The target is the Fe2OG dioxygenase domain of human alpha-ketoglutarate-dependent dioxygenase alkB homolog 3.

Target sequence: TFNSLLCNLYRNEKDSVDWHSDDEPSLGRCPIIASLSFGATRTFEMRKKPPPEENGDYTYVERVKIPLDHGTLLIMEGATQADWQHRVPKEYHSREPRVNLTFRTVY

Starting minibinder: QEGKVFFEYRDDEQGIEVILRQVETYEENGEERVRIEVSYNGRVIVILDLPADKAEENIKIEVPQ

Predicted starting complex, target first:
Amino acid sequence: TFNSLLCNLYRNEKDSVDWHSDDEPSLGRCPIIASLSFGATRTFEMRKKPPPEENGDYTYVERVKIPLDHGTLLIMEGATQADWQHRVPKEYHSREPRVNLTFRTVY
Amino acid sequence: QEGKVFFEYRDDEQGIEVILRQVETYEENGEERVRIEVSYNGRVIVILDLPADKAEENIKIEVPQ
């Protein structure tokens, strides 16, 4: 059962979230995260974390790009936050606003 | 407190209205709880149920930079 909600307003193409994982201790192990998007489409990018021996080198890691259109539900679970980073980059073209609702369980 | 609005977004060009509103306060086993509705264009799409003292902490509004 989700008990928290983060509302992100992307006013235009310049609002962005840089590479990160939702790996705060309060989210527990293997958090289930539901993301619901409204408004303008924004690209959601994911990149695999490199093995520790590669010292944070992201040159050759697996990458995924997902367009988050109006009405898209994205669910991340399992080892996703442990193994991947994600971001919503700035875009070069003009974008109308987007609202994203992120539901999580905080312990 | 019933009726409290945590977040209201309206974009007339895109035809989008998203509202987070507290709609019920009740007590269970000595703990005050709240129900919060997430609505899209007047339709309730999600309901959250959480302790009343956690509502301000667990619902966050941000503008990413």

All structures and effects on binding described here are computed predictions, not measurements.

## Design 1: F7L/Q14L/K60H

In the starting binder, the first parent, F7 touches target C7 and V99, and K60 pairs backbones with target L5 and C7. Binder Q14 rests against target G39 and E96 and hydrogen-bonds to the backbone of A40 and P97.

The predicted outcome is a large loss of binding, so the parent stays. Binder L7 has no steady contact, L14 meets target R11 and P97 without hydrogen bonds, and H60 keeps the pairing. Losing the amide or the ring may be responsible.

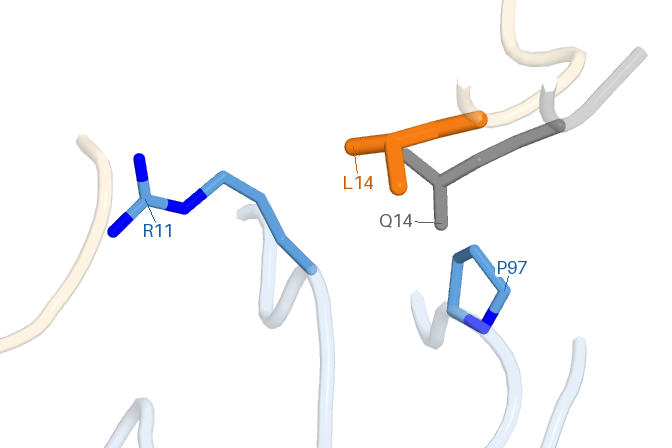
Q14L, with the old side chain in gray overlaid on the new pose, the new one in orange, and target R11 and P97 in blue. Dashes in these pictures mark polar contacts in a single prediction; only those that persist from model to model count as bonds in the text.

## Design 2: I61V

Binder I61, in strand 5, touches target C7. Predicted binding after I61V: slightly improved, making this the parent. Valine keeps the same contact, which leaves the gain unexplained.

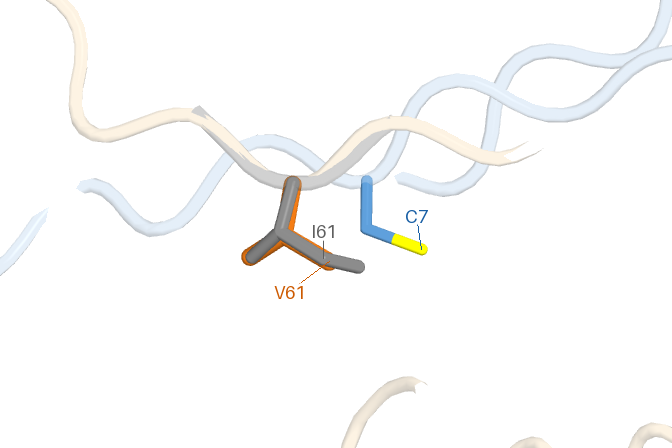
I61V beside target C7.

## Design 3: E13K

Binder E13 sits in a loop near target E96, which is also negative. With E13K, the binder is expected to bind more tightly, and the change is kept. Lysine forms a salt bridge with E96, so replacing repulsion with attraction plausibly helps in this parent.

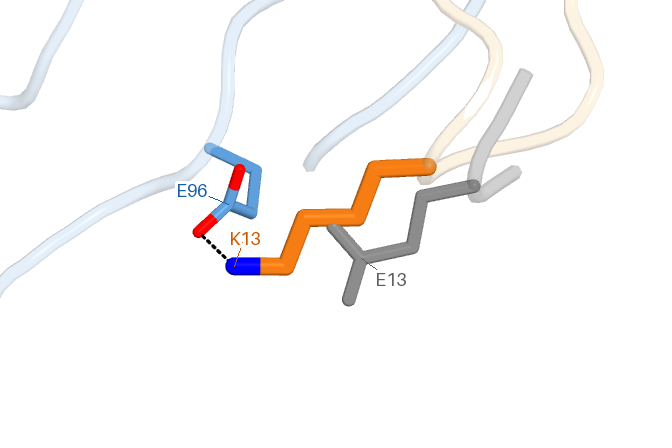
E13K beside target E96.

## Design 4: P64N

Binder P64, in the terminal loop, lies against target N8, Y10, S16 and V17. The computed outcome of P64N is a loss of binding, and the parent stands. Asparagine adds hydrogen bonds to target N8, L9 and S16, but loses packing against S16 and V17, while binder Q65 loses its backbone bond to S16. The new bonds may not repay those losses.

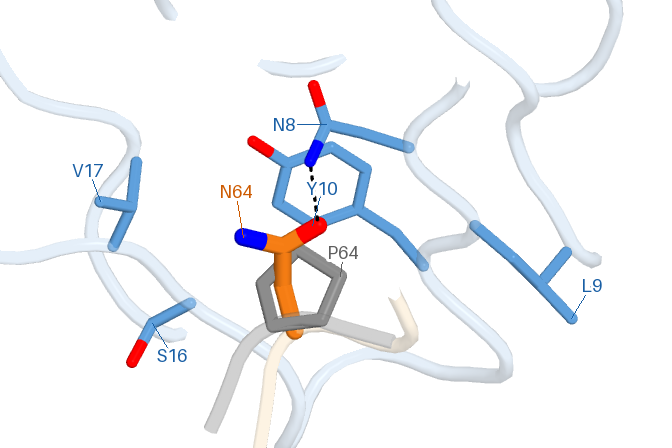
P64N among target N8, L9, Y10, S16 and V17.

## Design 5: K13E/P64V

Binder K13 bridges to target E96, and P64 touches target N8, Y10, S16 and V17. Modelled binding after both changes: reduced, so neither is kept. Binder E13 again faces a like charge, V64 adds target L9 and D15, and Q65 loses its bond to target S16. Repulsion may contribute, but this design cannot separate the changes.

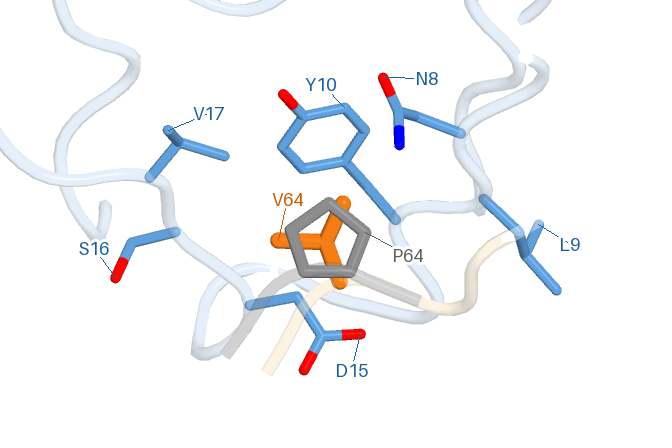
P64V with target N8 to Y10 and D15 to V17.

## Design 6: V18I/E62Q

Binder V18, in strand 2, touches target F38. Binder E62, in strand 5, touches target L6 and pairs backbones with C7 and L9.

With V18I/E62Q, tighter binding is expected, and this becomes the parent. The larger I18 also reaches target V99, while Q62 adds packing and a hydrogen bond with target N8. Either could account for the gain.

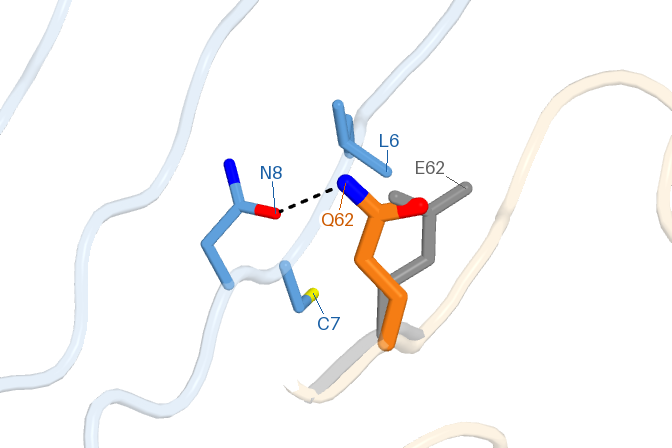
E62Q alongside target L6, C7 and N8.

## Design 7: D49R

Binder D49, in strand 4, has no lasting target contact. The predicted outcome of D49R is no real change in binding, and the parent remains. Arginine only grazes target F2, so charge here probably matters little.

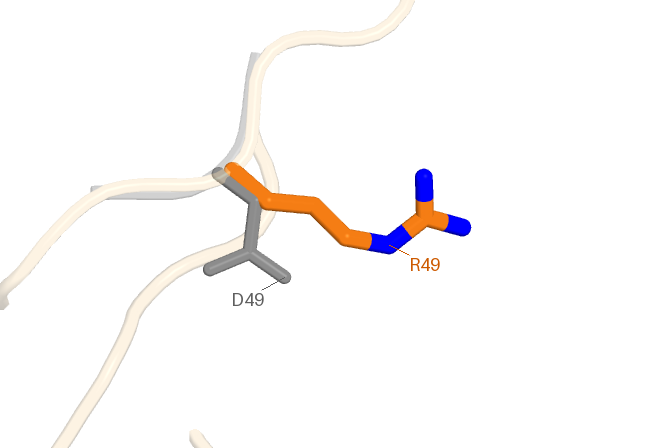
D49R, with no target residue close enough to draw.

## Design 8: P64V

In this parent, P64 touches target N8, Y10 and S16. Predicted binding after P64V alone: essentially unchanged, so proline stays. Valine adds target L9, D15 and V17, including a backbone bond to L9. These gains may be offset as binder V63 loses target L9 and binder Q65 loses its bond to target S16.

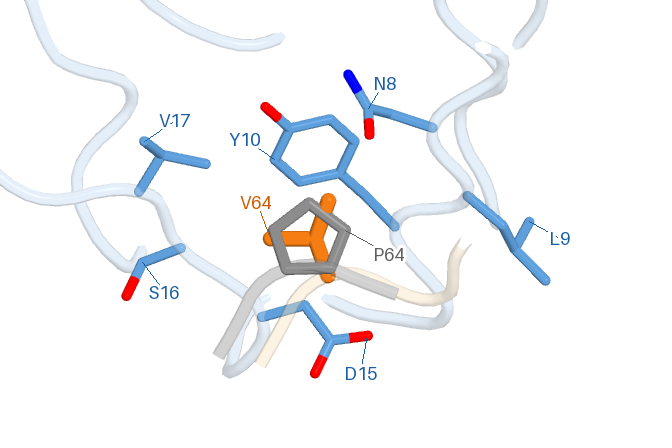
P64V amid target N8 to Y10 and D15 to V17.

## Design 9: N58I

N58, in the binder's helix, touches target S4, pairs backbones with L5 and hydrogen-bonds to the backbone of N3. With N58I, the binder is expected to bind less tightly, and the change is dropped. Isoleucine retains target S4 and L5, but its hydrocarbon side chain cannot bond to N3, a likely cause of the loss.

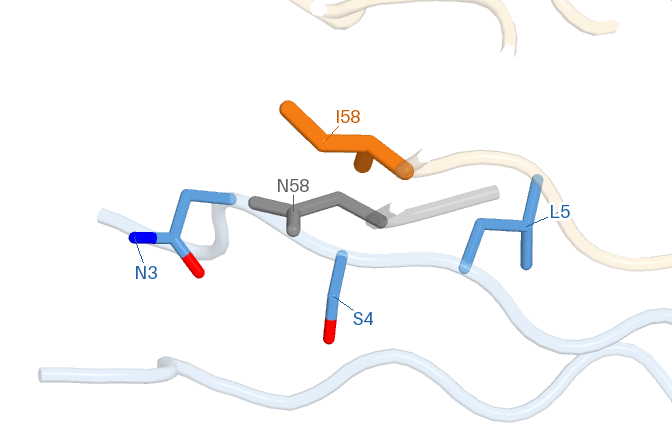
N58I near target N3, S4 and L5.

## Design 10: F7M

Binder F7, in strand 1, contacts target C7 and V99. The modelled outcome of F7M is much the same binding, leaving the parent in place. Methionine keeps only C7, suggesting that the ring's contact with V99 is dispensable here.

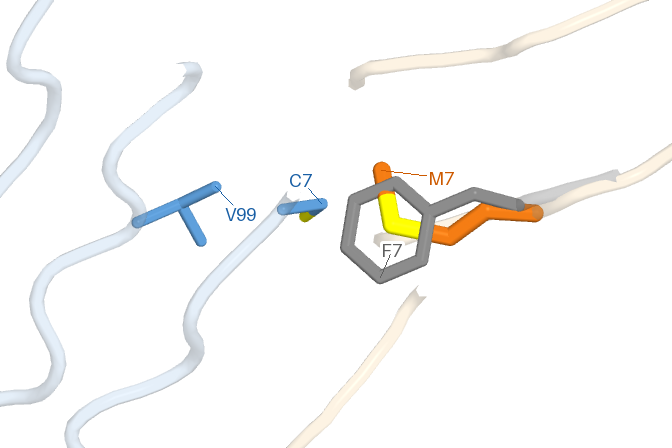
F7M with target C7 and V99.

## Design 11: K13E

Binder K13 forms the salt bridge to target E96. Computed binding after K13E alone: about the same, and lysine stays. Like charges replace the bridge, yet the gain of design 3 is not reversed. The bridge's value may depend on the parent, which now carries V18I/E62Q, though the contacts do not show why.

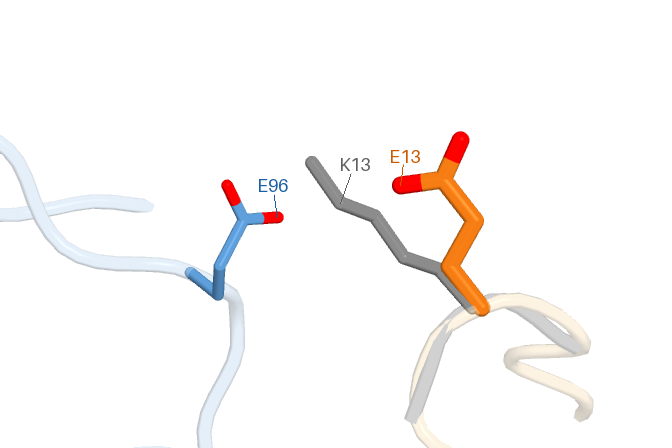
K13E next to target E96.

## Design 12: V46R/V61I

Binder V46, in strand 4, touches target F103, and V61 touches target C7. With V46R/V61I, the binder is expected to bind about as tightly, and neither change is kept. Arginine still meets F103, perhaps through its aliphatic stem, while isoleucine only brushes C7.

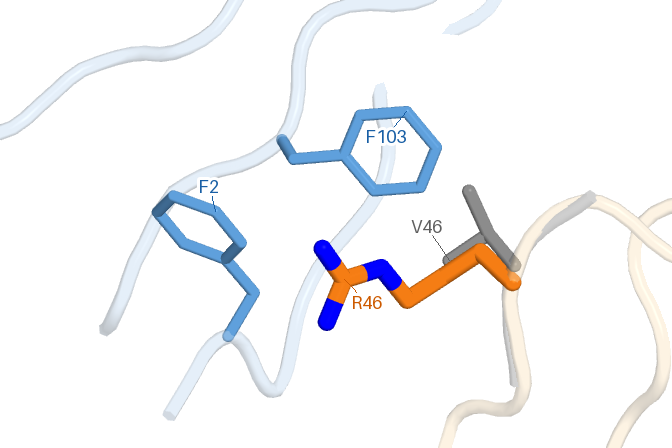
V46R with target F2 and F103.

## Design 13: Q14L/I18V/P64V

Binder Q14 bonds to the target backbone at A40 and P97, I18 contacts target F38 and V99, and P64 meets target N8, Y10 and S16.

The predicted outcome is a large loss of binding, and the parent holds. Binder L14 loses the hydrogen bonds, V18 loses target V99, and the neighboring K13 salt bridge disappears. Binder V64 makes the contacts it made harmlessly in design 8, so suspicion falls on the other changes, particularly Q14L, shared with design 1.

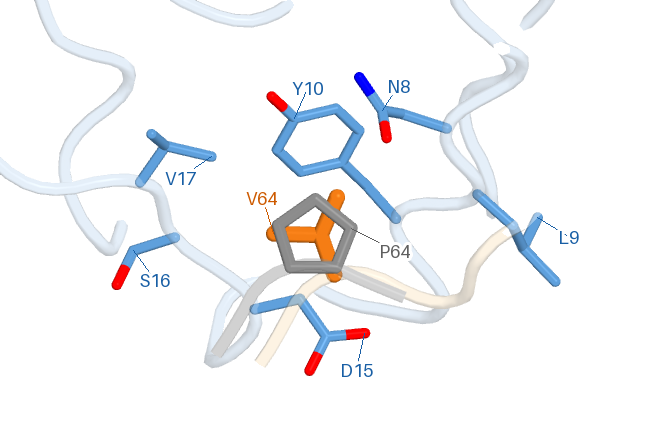
P64V facing target N8 to Y10 and D15 to V17.

## Design 14: E56D/Q62V/P64F

E56, in the binder's helix, has no steady contact. The side chain of binder Q62 engages target L6 and N8, and P64 touches target N8, Y10 and S16.

Predicted binding after these changes: greatly reduced, so all are dropped. Binder D56 stays off the interface, V62 retains only backbone pairing, and F64 gains target L9, R11, D15 and V17 but loses S16. The missing amide or the bulky ring could be at fault.

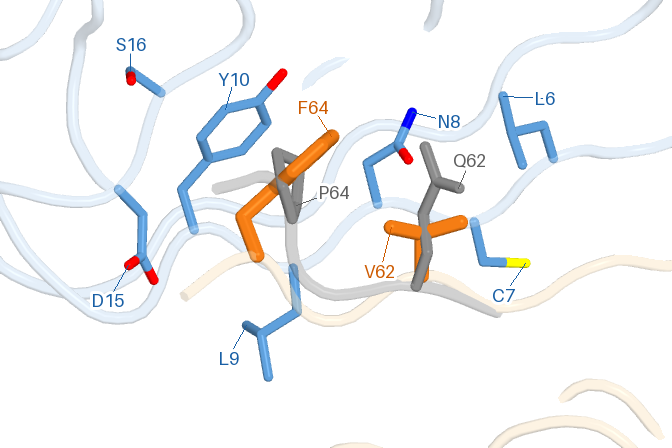
Q62V and P64F with target L6 to Y10, D15 and S16.

## Design 15: Y9F/Q22I/L50M

Binder Y9, in strand 1, touches target L9 and V99. Binder Q22, in strand 2, has no steady contact, and L50, in strand 4, touches target N3.

With Y9F/Q22I/L50M, the binder is expected to bind more tightly, and all are kept. Binder F9 adds target P97, I22 remains uninvolved, and M50 retains target N3. Shedding the hydroxyl may suit this nonpolar patch, although no design isolates that change.

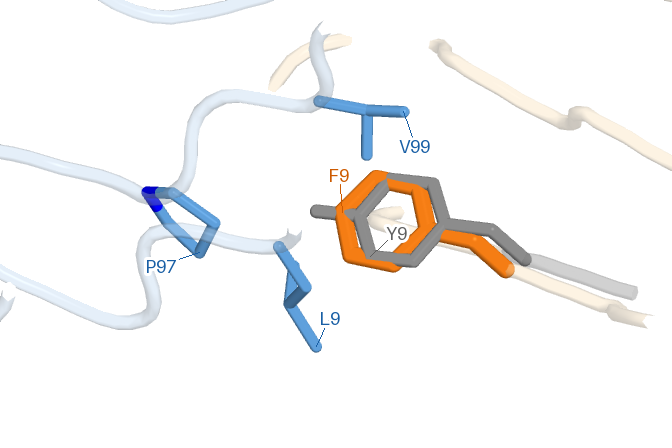
Y9F against target L9, P97 and V99.

## What this target wants

Design 15 is the best overall, predicted to bind far better than the start. It carries Y9F/E13K/V18I/Q22I/L50M/I61V/E62Q.

Final sequence: QEGKVFFEFRDDKQGIEIILRIVETYEENGEERVRIEVSYNGRVIVILDMPADKAEENIKVQVPQ

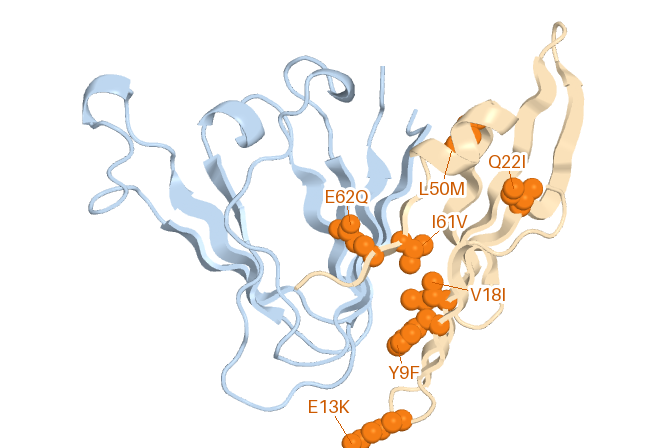
The final complex, with the target in pale blue, the binder in pale orange and side chains that differ from the start as orange spheres.

The predictions favor a binder that extends the target's sheet, pairing backbone at positions 58, 60 and 62 with target L5, C7 and L9. Beside this seam, nonpolar side chains at binder 7, 9, 18, 48 and 61 cover target L5, C7, L9, F38, V99 and F103. The best design uses phenylalanine at 9, isoleucine at 18 and valine at 61, while 7 accepts phenylalanine or methionine.

Hydrogen-bonding amides are favored at binder 58 and probably at 14 and 62, where the evidence comes from combined changes. Lysine at 13, opposite target E96, helps in one parent and matters little in another. Proline suits binder 64, where valine can also be tolerated.

The predictions argue against trading those amides for hydrophobic side chains, against asparagine at 64 and, less certainly, against phenylalanine at 64 or leucine at 7.